Substitutions in a nanobody against an XRE family transcriptional regulator

The target is an XRE family transcriptional regulator from Chloroflexota.

Target sequence: MIRLRVKEVAEAHGLNMSQLSRRSDVSFSTVKRLWRNPHRSASTEILEKLAAAIGVSIHDLIEELPDP

Starting nanobody, numbered sequentially: QLQLVETGGGLVKPGGSLRLSCVVSGFPLSMYMMAWVRQAPGKELEWVSSIIAVFGLLYYEDSVKGRFTISTDNAKNTLYLQMSSLKPEDTAVYYCARIYFRTREYTYWGQGTQVTVSS

In silico complex, binder last:
């Protein structure tokens, strides 16, 4: 199953939710949702903004876990 | 049971169009990387297109860009490939597959549907 790893990647690059929101120009509520709910959907546009703000690719924000 | 069933193949003239369907059972396709692959007679499997539907990420092999469109209907758990401007070199058996995101290894695939592009 594919999930987000936005929290893990942002923290590894020294960013918290507020810093990520400001740098990405993605609303705080959206960043908080994706930070806390890694199985929720997200648009490609939002993922592109988050990846650019952290300095990674979209593929770095995604991981595949074993089926639950 | 996991099952992938491809339909929609057929015989079409060059320049024509076909829409392939793949009905998926046993897992929610939107949460996995899904792909279309094809095999022409005497050739190796060739990756055509992939989708990660939950994030809207679409990928295409260079020779099909602008001619093929991958999509899903998540409510019907169905994967599609809309093919247009078909060429004789598109002739192949087309398979729907679930692939690992990072390794691109195929984990499940269907029995395939034949597409033949000929005058």
């Amino acid at each position: 199953m594919i999930r987000l790893r936005v929290k893990e990647v942002a923290e590894a690059h020294g960013l918290n939710m507020s810093q990520l929101s400001r740098r990405s120009d993605v609303s705080f509520s959206t960043v908080k949702r994706l930070w806390r709910n890694p199985h929720r959907s997200a648009s490609t546009e939002i993922l592109e903004k988050l990846a650019a703000a952290i300095g990674v690719s979209i593929h770095d924000l995604i991981e595949e876990l074993p089926d639950p | 049971q996991l099952q992938l069933v491809e339909t929609g193949g057929g015989l079409v003239k060059p320049g024509g169009s076909l829409r392939l369907s793949c009905v998926v059972s046993g897992f929610p396709l939107s949460m996995y990387m899904m792909a279309w692959v094809r095999q022409a007679p005497g050739k190796e499997l060739e990756w055509v297109s992939s989708i990660i539907a939950v994030f809207g990420l679409l990928y295409y092999e260079d020779s099909v860009k602008g001619r093929f469109t991958i999509s899903t209907d998540n409510a019907k758990n169905t994967l599609y490939l809309q093919m247009s401007s078909l060429k004789p070199e598109d002739t192949a058996v087309y398979y729907c597959a679930r692939i690992y995101f990072r390794t691109r290894e195929y984990t499940y695939w269907g029995q395939g549907t034949q597409v033949t592009v000929s005058s």

All structures and binding effects here are computed predictions, not measurements.

1. Once p.Leu57Val is in the nanobody's CDR2, predicted affinity is lower than for the parent, meaning the best design so far, here the starting sequence. Leu57 rests against Ile58 in a target helix. Valine is also hydrophobic but is a carbon shorter, so it may fail to reach that partner. The mutant has no reliable bound structure to check this against, and the parent stays.

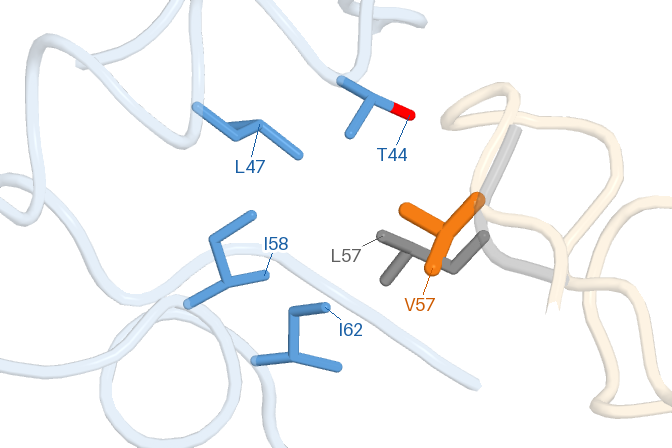
The p.Leu57Val site, with the old side chain gray, the new one orange, and target Thr44, Leu47, Ile58 and Ile62 blue. Throughout, dashed lines are the polar contacts of just the one model drawn; some don't hold up in repeat predictions, and the text doesn't count them.

2. Carrying p.Phe55Tyr in CDR2, the modelled complex appears about as stable as the parent's. Phe55 nestles among target Ile2, Leu4, Ser41, Leu47 and Ile62, with a backbone hydrogen bond to Thr44. Tyrosine keeps most of this, losing Ser41 and adding a hydrogen bond to the backbone of target Leu4. That bond may only repay the cost of taking a hydroxyl out of water. Phenylalanine is kept.

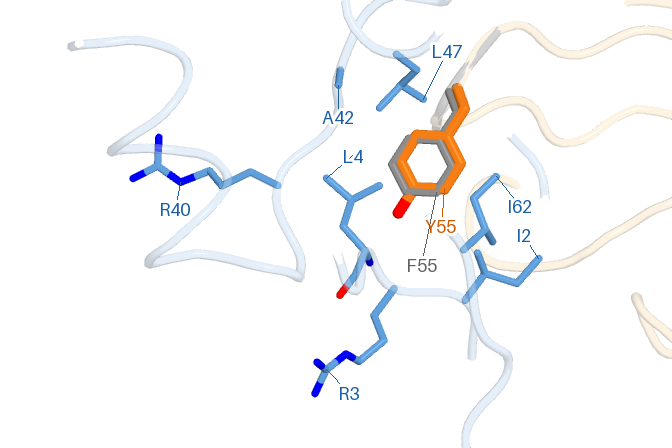
The p.Phe55Tyr site, with target residues including Ile2, Leu4, Leu47 and Ile62.

3. With p.Ile52Tyr in CDR2, predicted affinity is greatly diminished versus the parent. Ile52 makes a hydrophobic contact with Ile2 on a target strand, whereas the mutant cannot be placed on the target with confidence. A plausible reading is that a long, rigid ring does not fit a space suited to a compact aliphatic group. Ile52 stays.

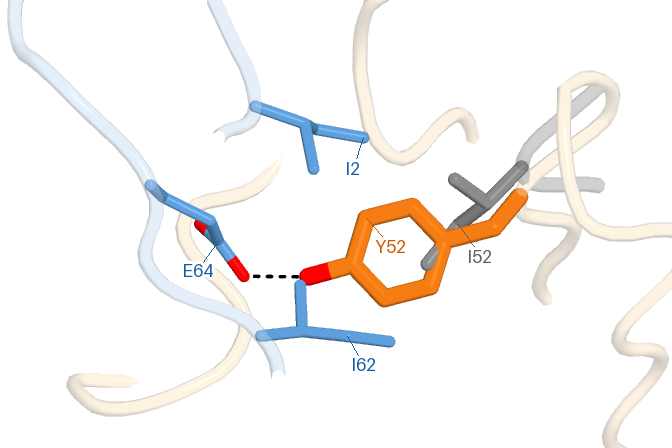
The p.Ile52Tyr site beside target Ile2, Ile62 and Glu64.

4. Once p.Leu57Glu is in the sequence, affinity is expected to be far lower than the parent's. The leucine that lies against target Ile58 gives way to a carboxylate, and no dependable binding arrangement emerges. Burying a charge against a hydrophobic side chain is costly, which probably explains why this mutant fares worse than the valine one. It is dropped.

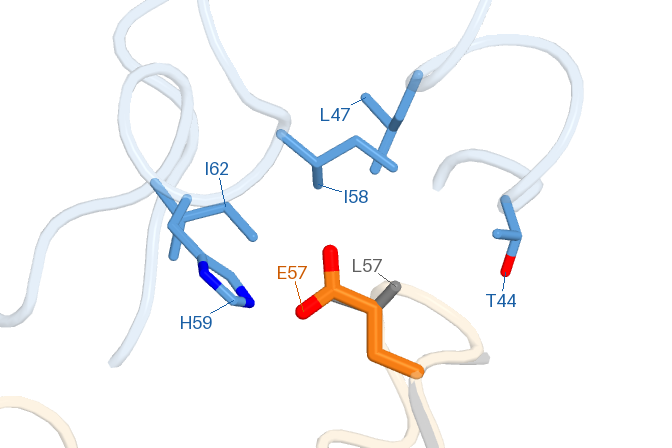
The p.Leu57Glu mutant laid onto the parent's pose, with target Thr44, Leu47, Ile58, His59 and Ile62.

5. Carrying p.Arg98Asn in CDR3, the modelled complex appears less stable than the parent's. Arg98 forms a salt bridge with Asp67, near the end of the target chain. Asparagine has neither the charge nor the reach of arginine, so loss of that pairing is the likely cause, although the mutant's own geometry is uncertain. Arg98 is kept.

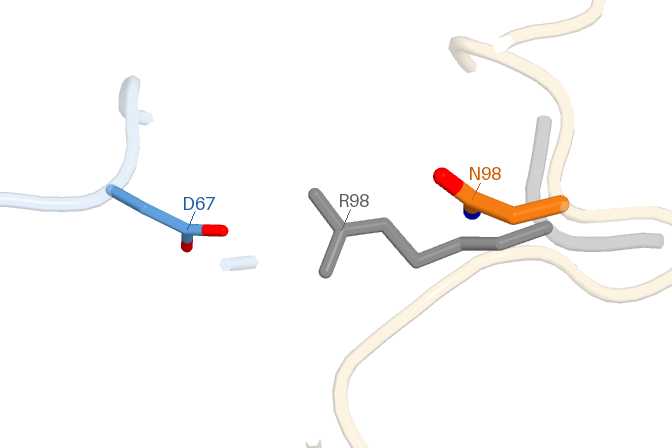
The p.Arg98Asn site with target Asp67.

6. With p.Phe101Gln in CDR3, computed affinity falls far below the parent's. The Phe101 ring lies against target His59 and Ile62, and the residue makes a backbone hydrogen bond to target Glu64. Glutamine could in principle keep a backbone bond, so the missing flat, nonpolar surface is the better suspect. The mutant gives no trustworthy complex and is set aside.

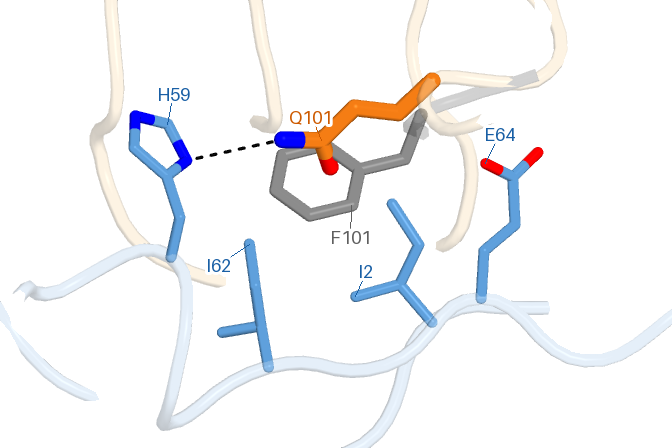
The p.Phe101Gln site among target Ile2, His59, Ile62 and Glu64.

7. Once p.Tyr32Leu is in CDR1, predicted affinity is lower than the parent's. Tyr32 contacts target Met1 and Asp67 and hydrogen bonds to the latter. Leucine is hydrophobic, but its side chain cannot form that bond, which may account for the loss. Where it would sit is unresolved, and tyrosine stays.

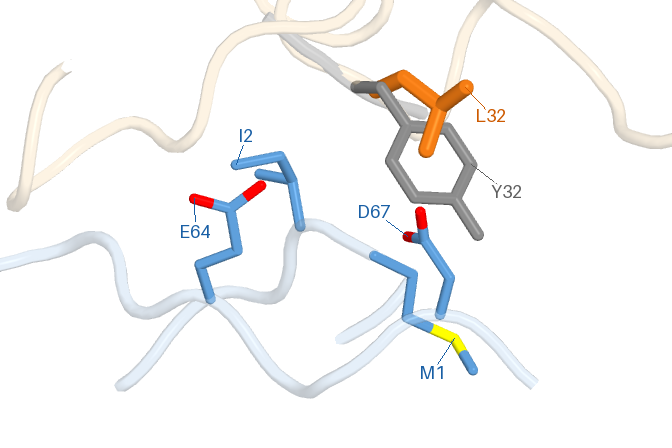
The p.Tyr32Leu site with target Met1, Ile2, Glu64 and Asp67.

8. Carrying p.Met31Leu in CDR1, the complex is predicted to be about as stable as the parent's. Both residues lean on target Met1 and make a backbone-to-backbone hydrogen bond with target Ile2, so a similarly sized hydrophobic side chain seems to serve equally well. Nanobody Leu57 also picks up a contact with target Thr44, without evident benefit. The parent keeps Met31.

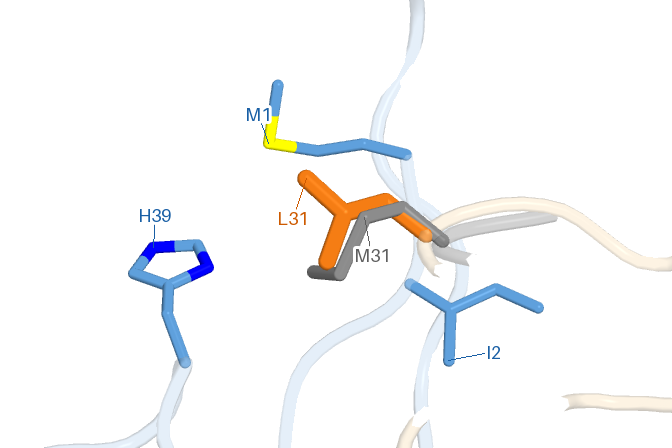
The p.Met31Leu site with target Met1, Ile2 and His39.

9. With p.Leu57Thr, predicted affinity is sharply diminished versus the parent. Threonine is shaped much like valine but puts a hydroxyl where leucine offers target Ile58 only hydrocarbon. No convincing bound structure results. Taken with valine and glutamate, this suggests that shortening the side chain hurts and making it polar hurts more. Leu57 remains.

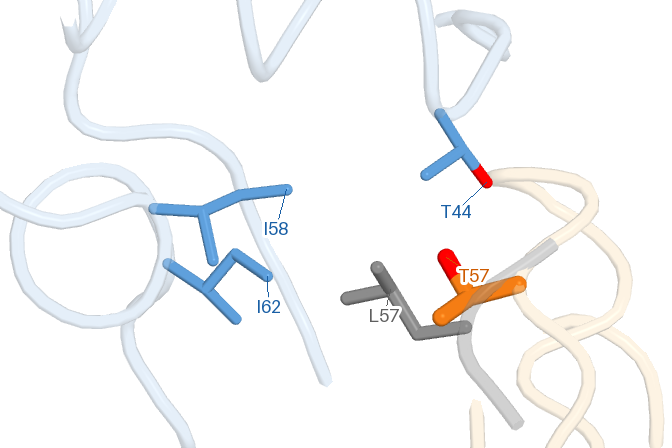
The p.Leu57Thr site near target Thr44, Ile58 and Ile62.

10. Once p.Ile99Gln is in CDR3, predicted affinity is higher, and this mutant becomes the parent. Isoleucine and glutamine both only graze target Glu64. Nanobody Leu57 gains a contact with target Thr44, but the same contact brings no advantage in mutant 8, so the contacts do not explain the result. An effect on the loop's shape or solvation is possible.

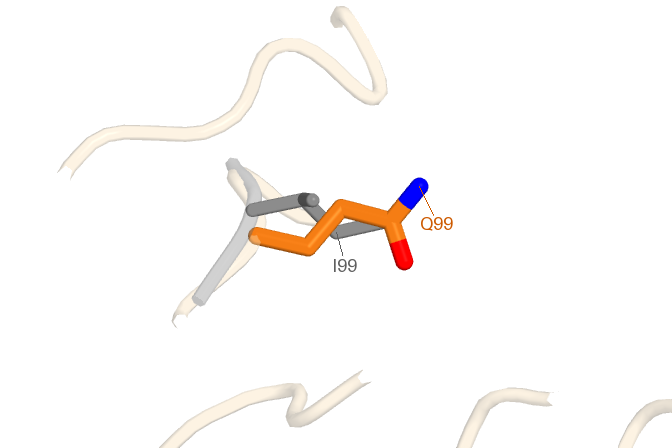
The p.Ile99Gln site, with no target residue close enough to draw.

11. Carrying p.Tyr32Leu, now alongside Gln99, the modelled complex appears less stable than the parent's. In this parent Tyr32 sits against target Met1, whereas leucine only brushes Met1, Ile2 and Asp67. The surroundings shift too: nanobody Phe27 meets target Met1 and Pro68, and Arg98 gains a salt bridge to target Glu64. In CDR2, Val54 loses its backbone hydrogen bond with target Ala42, while Phe55 and Leu57 lose touch with target Arg3 and Thr44, respectively. The gains apparently do not cover the losses, and Tyr32 stays.

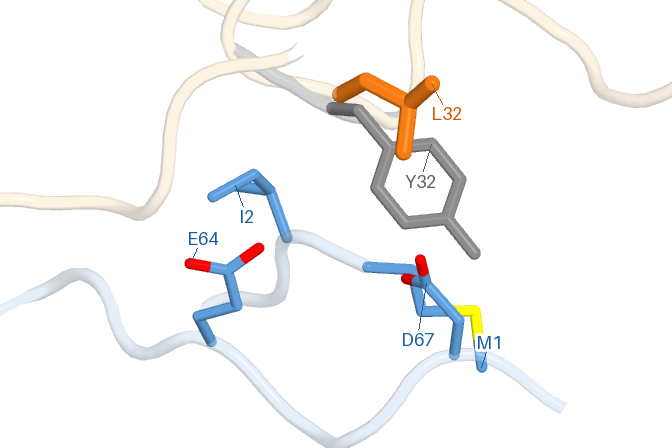
The p.Tyr32Leu site in the Gln99 background, with target Met1, Ile2, Glu64 and Asp67.

12. With p.Val54Leu in CDR2, predicted affinity improves over the parent. Valine touches Ser41 in a target loop and shares a backbone-to-backbone hydrogen bond with target Ala42. Leucine keeps both and also reaches target Arg40, so covering more of this loop is a likely reason for the gain. Elsewhere, target Ile2 trades its contact with nanobody Ile52 for one with Phe101, and nanobody Leu57 leaves target Thr44. Leu54 is carried forward with Gln99.

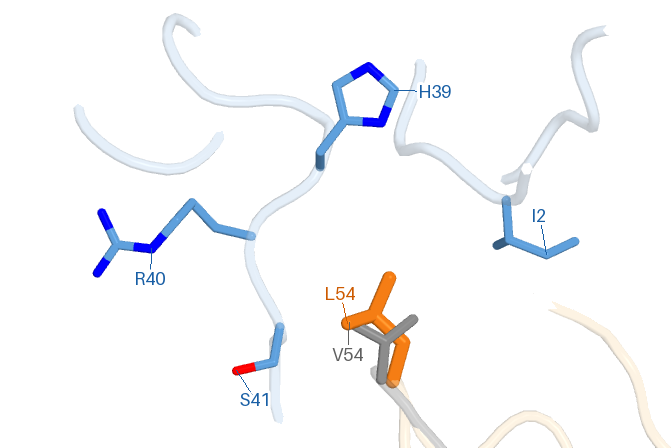
The p.Val54Leu site with target Ile2, His39, Arg40 and Ser41.

13. Once p.Gln99Lys is in the sequence, expected affinity is essentially unchanged. Lysine, like glutamine, makes only glancing contact with target Glu64, and no salt bridge forms despite the opposite charges. Nanobody Arg102 is no longer close to the like-charged target Arg5, but that brings no evident gain. The parent keeps Gln99.

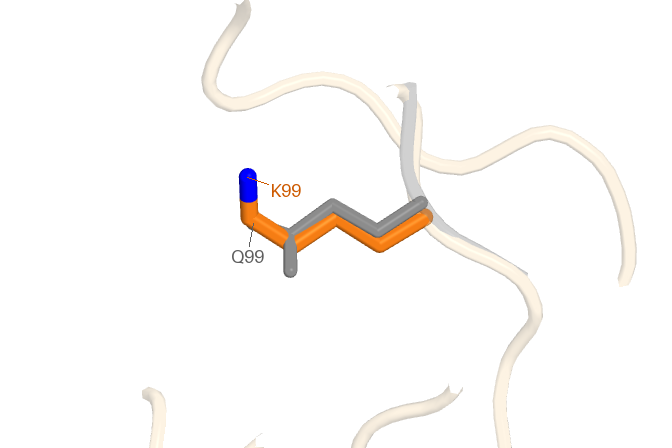
The p.Gln99Lys site, with no target residue near enough to show.

14. Carrying p.Tyr32Lys, the modelled complex appears less stable than the parent's. Tyrosine here lies against target Met1 and Asp67, with a hydrogen bond to Asp67. Lysine replaces all this with a salt bridge to Asp67, and nanobody Arg98 gains one with target Glu64. Since leucine also loses ground at this position, the ring's fit against Met1 seems worth more than extra charge pairs. Tyr32 is retained.

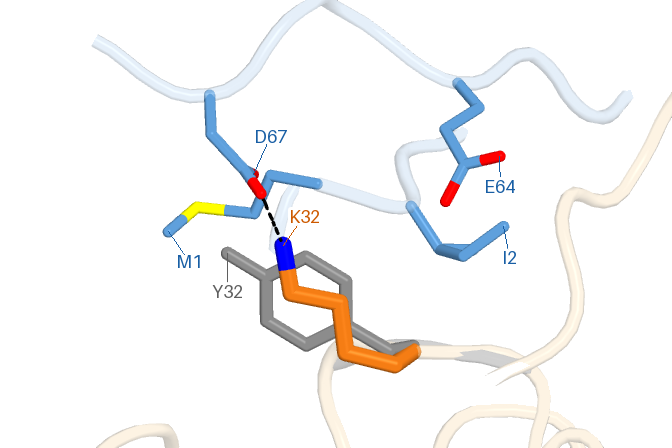
The p.Tyr32Lys site with target Met1, Ile2, Glu64 and Asp67.

15. With p.Tyr100Lys in CDR3, computed affinity improves over the parent. Neither side chain does more than skim target Glu64, and the contacts change at the neighboring positions instead. Nanobody Phe101 adds a contact with target Glu63. Nanobody Arg102 gives up its hydrogen bond to the backbone of target Ile62, leaves the vicinity of Arg5, and settles against target His59 with a salt bridge to Asp60. The benefit is therefore probably indirect, through a better seated loop, though added positive charge may also suit this acidic stretch. Lys100 joins the parent.

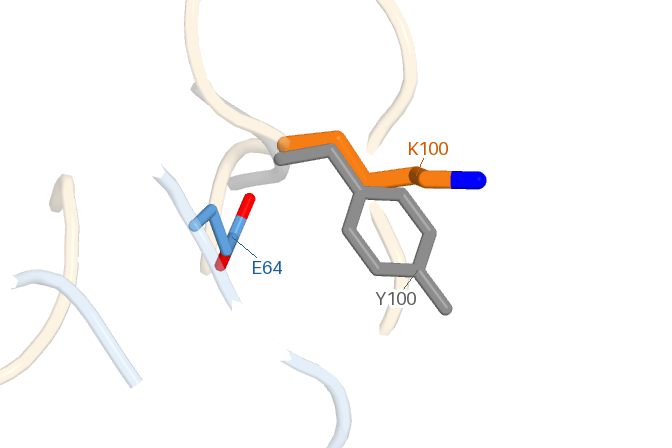
The p.Tyr100Lys site with target Glu64.

16. Once p.Arg102Phe is in CDR3, predicted affinity is lower than the parent's. Phenylalanine still rests on target His59, as arginine does, but cannot form the salt bridge with target Asp60. With the packing partner preserved, the lost charge pair is the most likely cause. Arg102 stays.

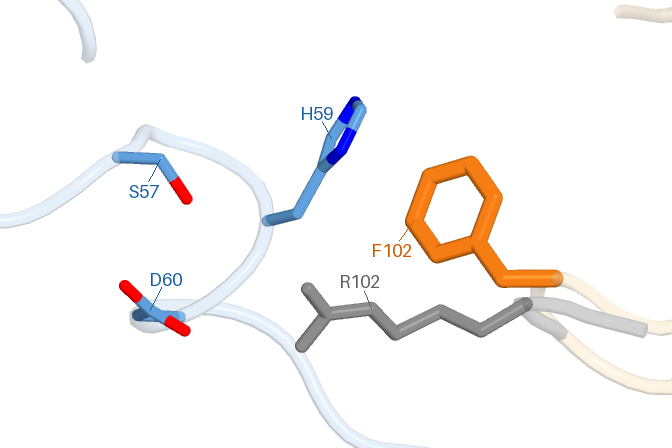
The p.Arg102Phe site with target Ser57, His59 and Asp60.

The best design overall is mutant 15, which carries p.Val54Leu + p.Ile99Gln + p.Tyr100Lys. It is predicted to bind far better than the starting nanobody, and its interface is modelled with moderate confidence.

Final sequence: QLQLVETGGGLVKPGGSLRLSCVVSGFPLSMYMMAWVRQAPGKELEWVSSIIALFGLLYYEDSVKGRFTISTDNAKNTLYLQMSSLKPEDTAVYYCARQKFRTREYTYWGQGTQVTVSS

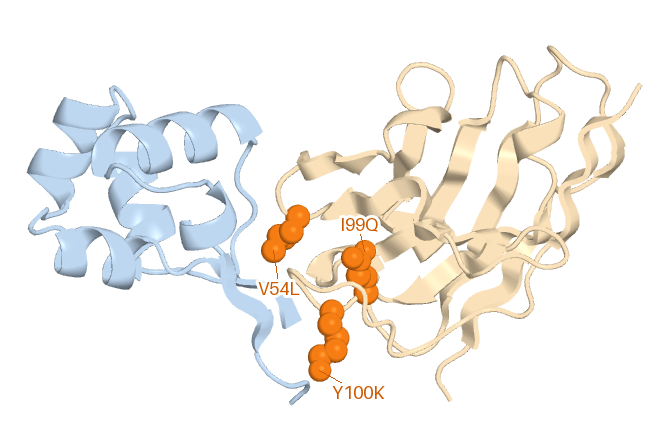
The final complex, with the target pale blue, the nanobody pale orange, and the side chains of p.Val54Leu + p.Ile99Gln + p.Tyr100Lys as orange spheres.

Against this target, the predictions favor a hydrophobic center supplied by CDR2 and CDR3. That means an aromatic ring at nanobody position 55, either phenylalanine or tyrosine, against target Ile2, Leu4, Leu47 and Ile62, and phenylalanine at 101 against target His59 and Ile62. Leucine is preferred to valine both at 57, facing target Ile58, and at 54, facing target Arg40 and Ser41. Backbone hydrogen bonds to target Ile2, Ala42, Thr44 and Glu64 accompany this packing.

Around that center, they favor nanobody Tyr32 against target Met1 and Asp67, and arginines at 98 and 102 to pair with target Asp67 and Asp60. Position 31 accepts methionine or leucine. Positions 99 and 100 hardly meet the target, yet do better with polar side chains: glutamine or lysine at 99, and lysine at 100.

The predictions argue against short or polar residues at 57, a bulky ring at 52, trading the ring at 101 for an amide, leucine or lysine at 32, and removing the charge at 98 or 102. A new hydrogen bond or salt bridge is not enough to raise predicted affinity by itself, especially when it comes at the cost of packing.